# Side-chain swaps in a nanobody against a bacterial target

The target is a bacterial protein containing a gamma-butyrobetaine hydroxylase-like N-terminal domain. Its site consists mainly of strand segments, one near the N-terminus and one midway along the chain.

Target sequence: MIAPKEIRKQGGKSLKITWSDNHPSEYTFRLLRQNCQCAMCVDERSGAQILKKEEVPVALDGLQVNIVGNYALGITFGDGHSTGIFVYKHLRKICPCEQCKAESKPAEAKIYLDKEDLKTRVD

Starting nanobody (VHH): EVQLVESGGGLVQPGGSLRLSCAASGRITSSYNIGWFRQAPGKGRELVASIAWSGDLKYYPDSVEGRFTISRDNAKRMVYLQMNSLRAEDTAVYYCAAVRGYYGFDEAAYWGQGTQVTVSS

Backbone model:
Amino acid sequence: MIAPKEIRKQGGKSLKITWSDNHPSEYTFRLLRQNCQCAMCVDERSGAQILKKEEVPVALDGLQVNIVGNYALGITFGDGHSTGIFVYKHLRKICPCEQCKAESKPAEAKIYLDKEDLKTRVD
Amino acid sequence: EVQLVESGGGLVQPGGSLRLSCAASGRITSSYNIGWFRQAPGKGRELVASIAWSGDLKYYPDSVEGRFTISRDNAKRMVYLQMNSLRAEDTAVYYCAAVRGYYGFDEAAYWGQGTQVTVSS
């Protein structure tokens, strides 16, 4: 299973993770804050987003990063939010690099261009 | 009972290197990280690197700008801090500590006595 082997805080602006497969990920603290899953950010009952993502400061600092067990990071943000637990599986899933974004998209380019297929397929 | 003993401190010129060692004895469970902390005069203690006691996960905060490397030798029960490109602002007492981390690092359960590092021309 994918796990981090090295984590570096890059100033107050970003967090770099080198994963066990040597994949490099870099997250701004704004991105991490926007993806926080704690009870203050996501309603426990409905699953609805409490945090208004567009209101997260563009220049949000990460103040402290802590290792939580063998499965997650705790992050204290410059806006005072400190209840965020970021499990490694979640962090890997939200990697913003172009490779990871491309791998999460449907395979749109595999449309067979047959006249009958075009009538019955979305793409 | 866990005991931690630091060694390897000393006087070094700017740009120099130094390797600190932390000898760990006693029972340390997998819930602990071993951290190197430093305390400059008039400042609080700050983490400079940590490594999980089990597994290989290393964490580096930003204060040392990639100049320090933590490593572990399990057979010898040693944790090392390699410090390169040393600067005057790295002058501090360096402590090895065993900490349990969730929602930030809790206060360390066990601290060493500290080793002085002085960077001066």

Numbering is sequential along each chain, with no antibody scheme applied. Every structure and outcome here is a computed prediction, and none is a lab measurement.

At the start, the binder's CDR2 and adjoining framework lie along target P4–G11, with backbone hydrogen bonds from K58 and Y60. CDR3 contacts target V68 and I85.

## 1. Y59→W and G104→V

Note on Y59→W with G104→V: predicted affinity falls sharply. In the parent sequence, CDR2's Y59 rests on target I7, V65 and I67, while CDR3's G104 grazes N66. The mutant has no reliable pose. Added bulk at either position could be responsible, and neither swap is kept.

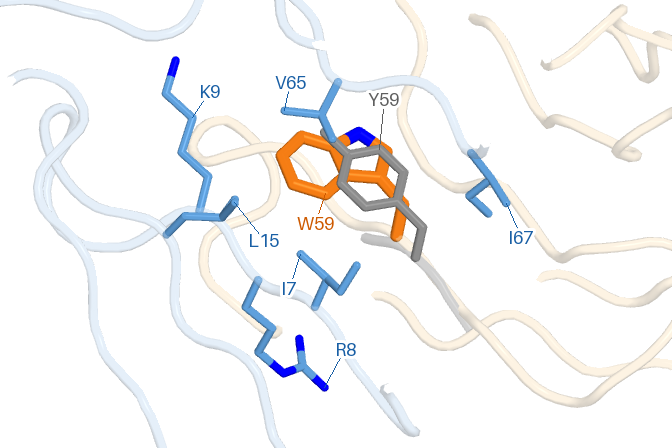
Y59→W near target I7, V65 and I67, with the old side chain gray, the new one orange and target residues blue. In every panel, a dashed line is a polar contact in that particular model; the text counts only contacts that most of the models share.

## 2. G101→H and Y102→L

In the modelled complex, the mutant with G101→H and Y102→L binds far more favorably than the parent sequence. CDR3's G101 only brushes target I67 and V68, whereas histidine hydrogen-bonds to Q64 and packs against Q64 and N66. Y102 rests on target V68; leucine instead meets the hydrophobic V65 and I67 and forms a backbone hydrogen bond with V65.

The pose shifts. Binder Y103 gains target K9 and G62, while Y59 leaves V65 and I67 and D62 leaves G11. Closer pairing of CDR3 with the strand plausibly explains the gain, though neither swap can be credited alone. Both enter the parent sequence.

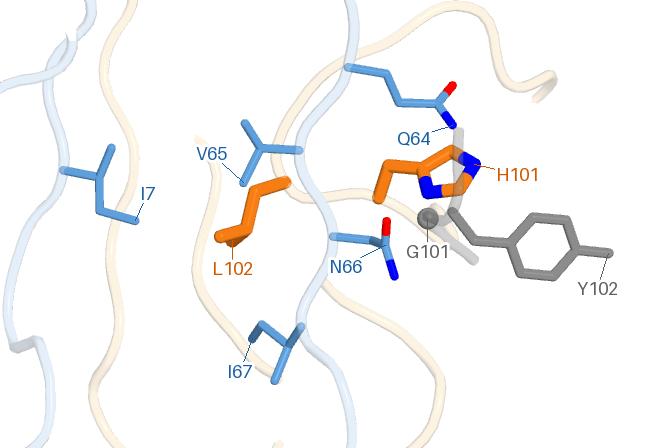
G101→H and Y102→L near target Q64, V65, N66 and I67, with the old binder overlaid on the new pose.

## 3. G104→L

The predicted interaction of the G104→L mutant is much weaker than that of the parent sequence. Glycine lightly touches target L63 and Q64, but leucine finds no stable contact. Binder H101 also loses Q64, and L102 loses its backbone bond to V65. The loop may need glycine's small size or backbone freedom, and G104 stays.

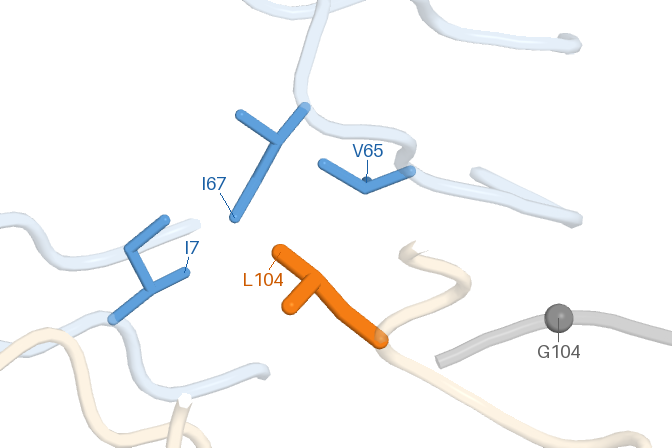
G104→L with target I7, V65 and I67, the old binder overlaid on the new pose.

## 4. Y103→T and G104→A

Together in CDR3, Y103→T and G104→A strongly disfavor predicted binding. Y103 spans target K9 and G62–V65, while the shorter threonine holds only V65. Alanine makes no lasting contact. Binder F105 gains N66, but the H101–Q64 and L102–V65 bonds disappear. That echoes G104→L, although threonine's shorter reach may also contribute. Both swaps are dropped.

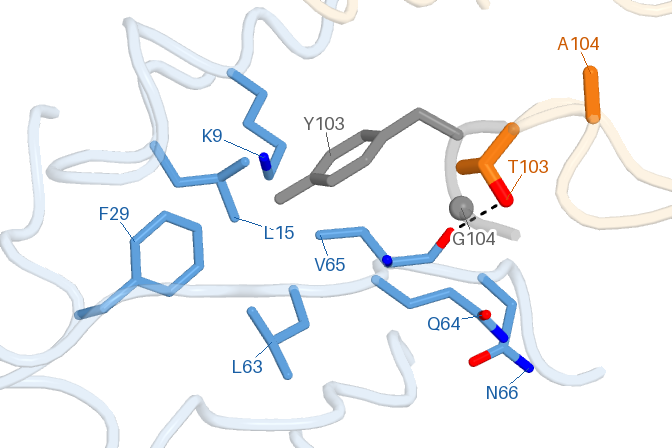
Y103→T and G104→A near target K9, L63, Q64 and V65.

## 5. L57→R and G104→I

Note on L57→R with G104→I: expected affinity is much lower. CDR2's L57 nestles against target P4, K5, E6, I7 and I67, and the mutant cannot be placed with confidence. Arginine brings charge to a partly hydrophobic patch, and isoleucine replaces the flexible glycine beside target L63 and Q64. Either could account for the loss, and neither is retained.

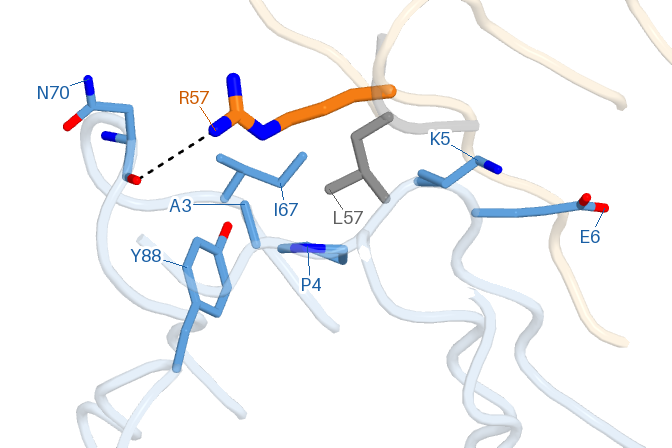
L57→R near target P4, K5, E6 and I67.

## 6. K58→A and F105→G

The mutant with K58→A and F105→G is modelled to bind less favorably than the parent sequence. In CDR2, alanine preserves K58's bonds to target K5 and I7, which run through the backbone. In CDR3, F105's packing on target L63 dwindles to a faint touch of L63 and Q64, and Y103 stops packing on G62. The contacts point toward CDR3, without isolating a cause. The pair is set aside.

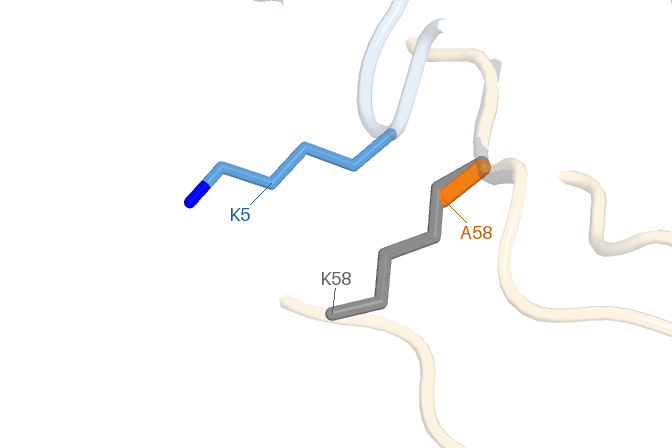
K58→A beside target K5.

## 7. L57→N

The computed interaction of the L57→N mutant loses a great deal of strength against the parent sequence. Leucine's contacts with target P4–I7 and I67 give way to an uncertain pose. Asparagine is similar in size but polar, suggesting that this patch needs a hydrophobic partner. L57 stays.

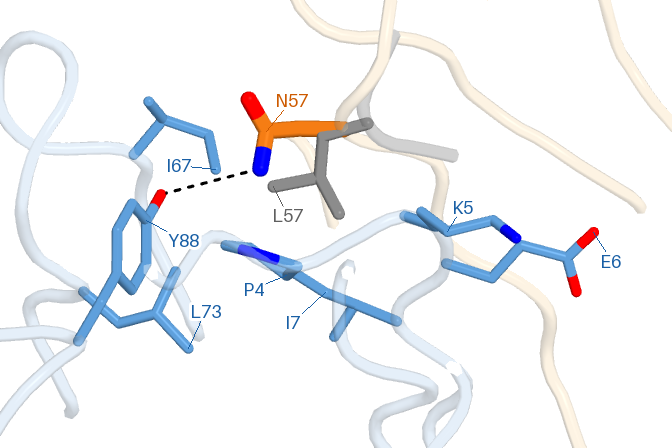
L57→N among target P4, I7, I67 and L73.

## 8. L102→F

Within CDR3, L102→F heavily disfavors modelled binding. Phenylalanine keeps leucine's backbone bond to target V65 and its packing on V65 and I67, and also reaches I7. These contacts do not explain the drop, though the rigid ring might fit awkwardly. Leucine is retained.

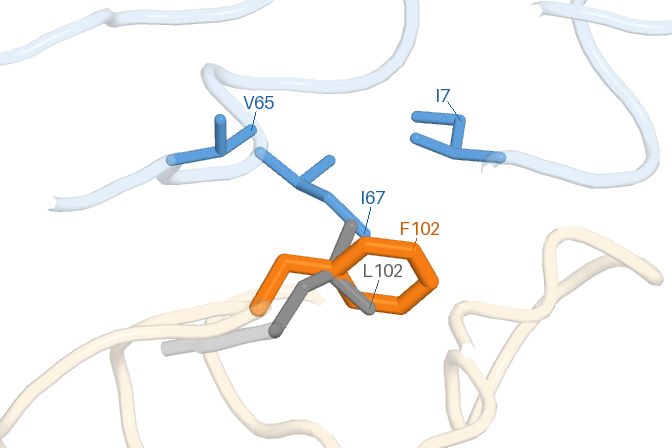
L102→F against target I7, V65 and I67.

## 9. N33→P and A52→L

Note on N33→P with A52→L: predicted affinity weakens greatly. CDR1's N33 and CDR2's A52 each skim target I67. Leucine now packs against it, while proline makes no consistent contact. The cause is unclear: proline may strain the binder's backbone, or leucine may crowd its neighbors. Neither goes forward.

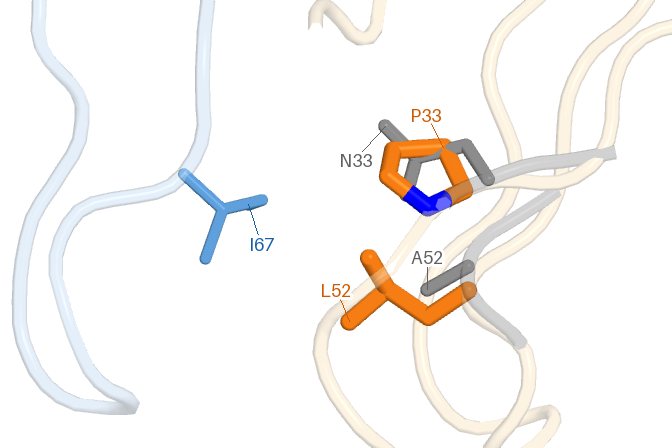
A52→L and N33→P near target I67.

## 10. L57→F

In the computed complex, the L57→F mutant binds far less favorably than the parent sequence. No dependable pose emerges. Phenylalanine is hydrophobic too, so the space leucine fills beside target P4, I7 and I67 seems to select for shape as well. The swap is discarded.

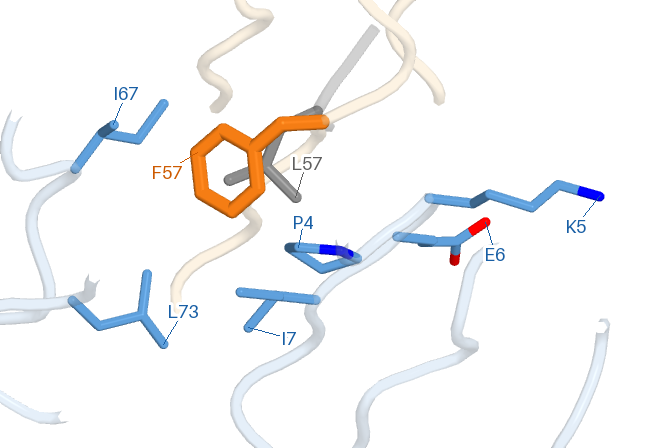
L57→F near target P4, I7, I67 and L73.

## 11. K58→P and L102→T

The predicted interaction of the mutant with K58→P and L102→T falls far below that of the parent sequence. Its pose is unresolved. Proline lacks the backbone NH that could support K58's pairing with target K5 and I7, and threonine offers V65 and I67 less hydrophobic surface than leucine. Their effects cannot be separated, and both are dropped.

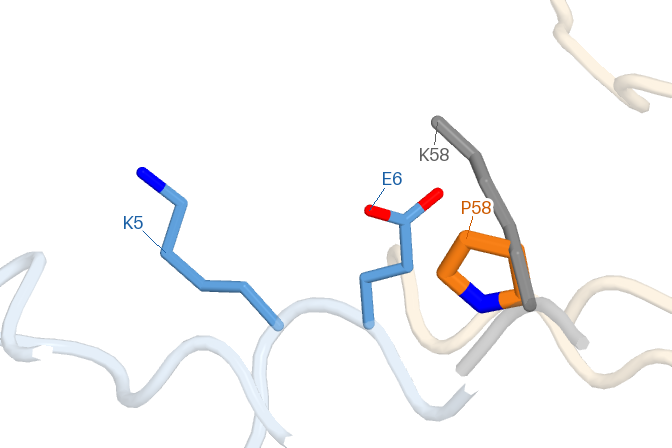
K58→P beside target K5 and E6.

## 12. L57→W

Within CDR2, L57→W strongly disfavors predicted binding. Where leucine fits against target P4–I7 and I67, tryptophan yields no trustworthy pose. Taken with asparagine and phenylalanine, this suggests a need for a compact aliphatic side chain. L57 remains.

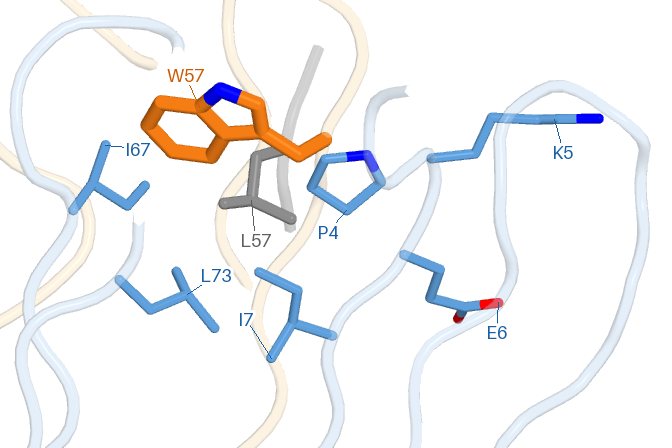
L57→W near target P4, I7, I67 and L73.

## 13. Y59→G

Note on Y59→G: computed affinity drops steeply. In the parent sequence this CDR2 tyrosine lies on target I7 and K9; without it, the pose is uncertain. Glycine removes that packing and may loosen the backbone between the binder's hydrogen-bonding K58 and Y60. Tyrosine is kept.

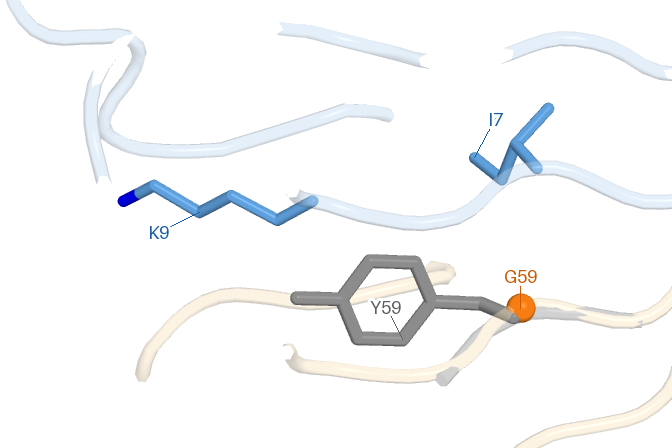
Y59→G beside target I7 and K9.

## 14. Y103→M

In the modelled complex, the Y103→M mutant binds more favorably than the parent sequence. Methionine keeps tyrosine's packing on target K9 and G62–V65 and its backbone bond with V65. The hydrogen bond to G62's backbone goes, as does binder L102's packing on I67. The contacts alone do not explain the gain, but a flexible nonpolar chain may settle better here than a ring. M103 joins the parent sequence.

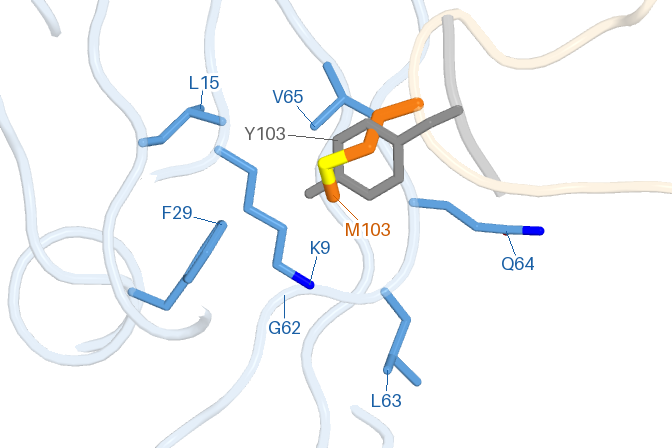
Y103→M among target K9, G62, L63, Q64 and V65.

## 15. G104→W

The expected interaction of the G104→W mutant is far weaker than that of the parent sequence. Tryptophan packs on target Q64, which glycine only grazes, but binder F105 loses its backbone hydrogen bond to Q64. As with leucine, a side chain here appears to disturb neighboring CDR3 contacts. Glycine stays.

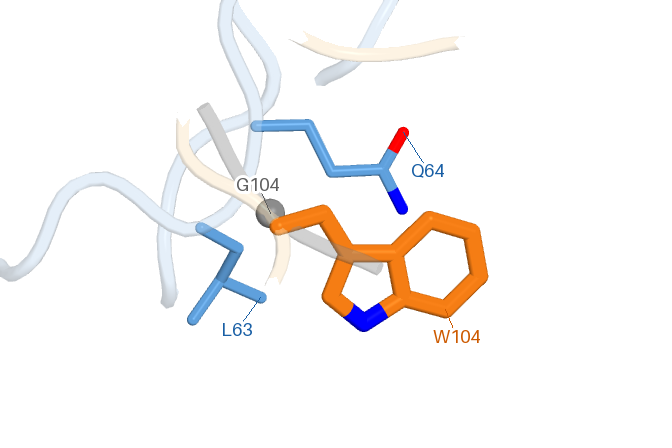
G104→W beside target L63 and Q64.

## 16. F105→K

Within CDR3, F105→K is roughly neutral for predicted binding. F105 bonds to target Q64 through its backbone, whereas lysine has no persistent contact, and binder H101 stops packing on N66. Those contacts seem dispensable in this setting. The parent sequence keeps F105.

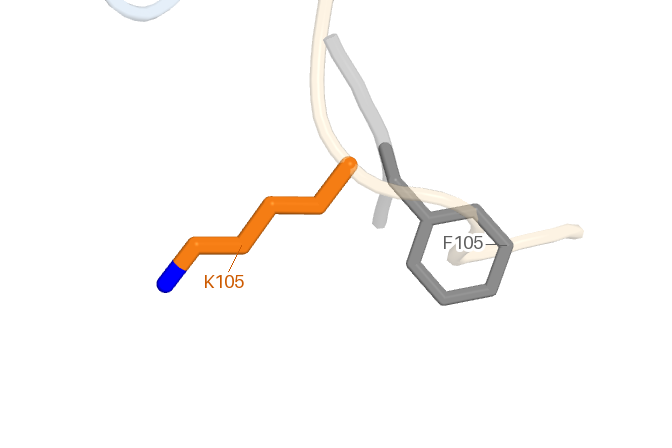
F105→K, with no target residue close enough to be drawn.

## The resulting design

The best design carries G101→H, Y102→L and Y103→M. It is predicted to bind far better than the starting nanobody, with a confidently modelled interface.

Final sequence: EVQLVESGGGLVQPGGSLRLSCAASGRITSSYNIGWFRQAPGKGRELVASIAWSGDLKYYPDSVEGRFTISRDNAKRMVYLQMNSLRAEDTAVYYCAAVRHLMGFDEAAYWGQGTQVTVSS

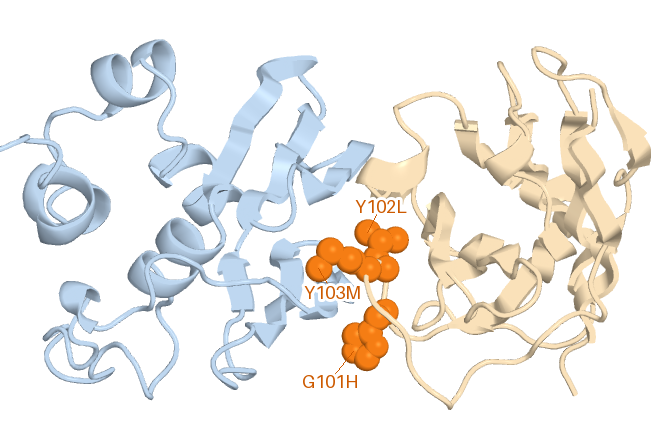
The whole final complex, with the target pale blue, the binder pale orange and side chains that differ from the start as orange spheres.

## What this target wants

The predictions favor backbone pairing along both target strands. Binder K58, Y60 and D62 pair with target K5, I7 and K9, while L102 and M103 pair with V65.

On the CDR2 side, they favor compact, hydrophobic leucine at 57 against target P4, I7 and I67, and tyrosine at 59 over I7–K9. Position 58 contributes through its backbone, so proline is a likely risk.

In CDR3, they favor histidine at 101, hydrogen-bonding to target Q64, together with leucine at 102. Position 103 suits a long, flexible nonpolar side chain spanning target K9 and G62–V65. Position 104 is best left as glycine, while 105 tolerates lysine.

The predictions argue against polar or aromatic replacements at 57, glycine at 59, phenylalanine at 102 and added bulk at 104, even where a larger side chain reaches more of the target.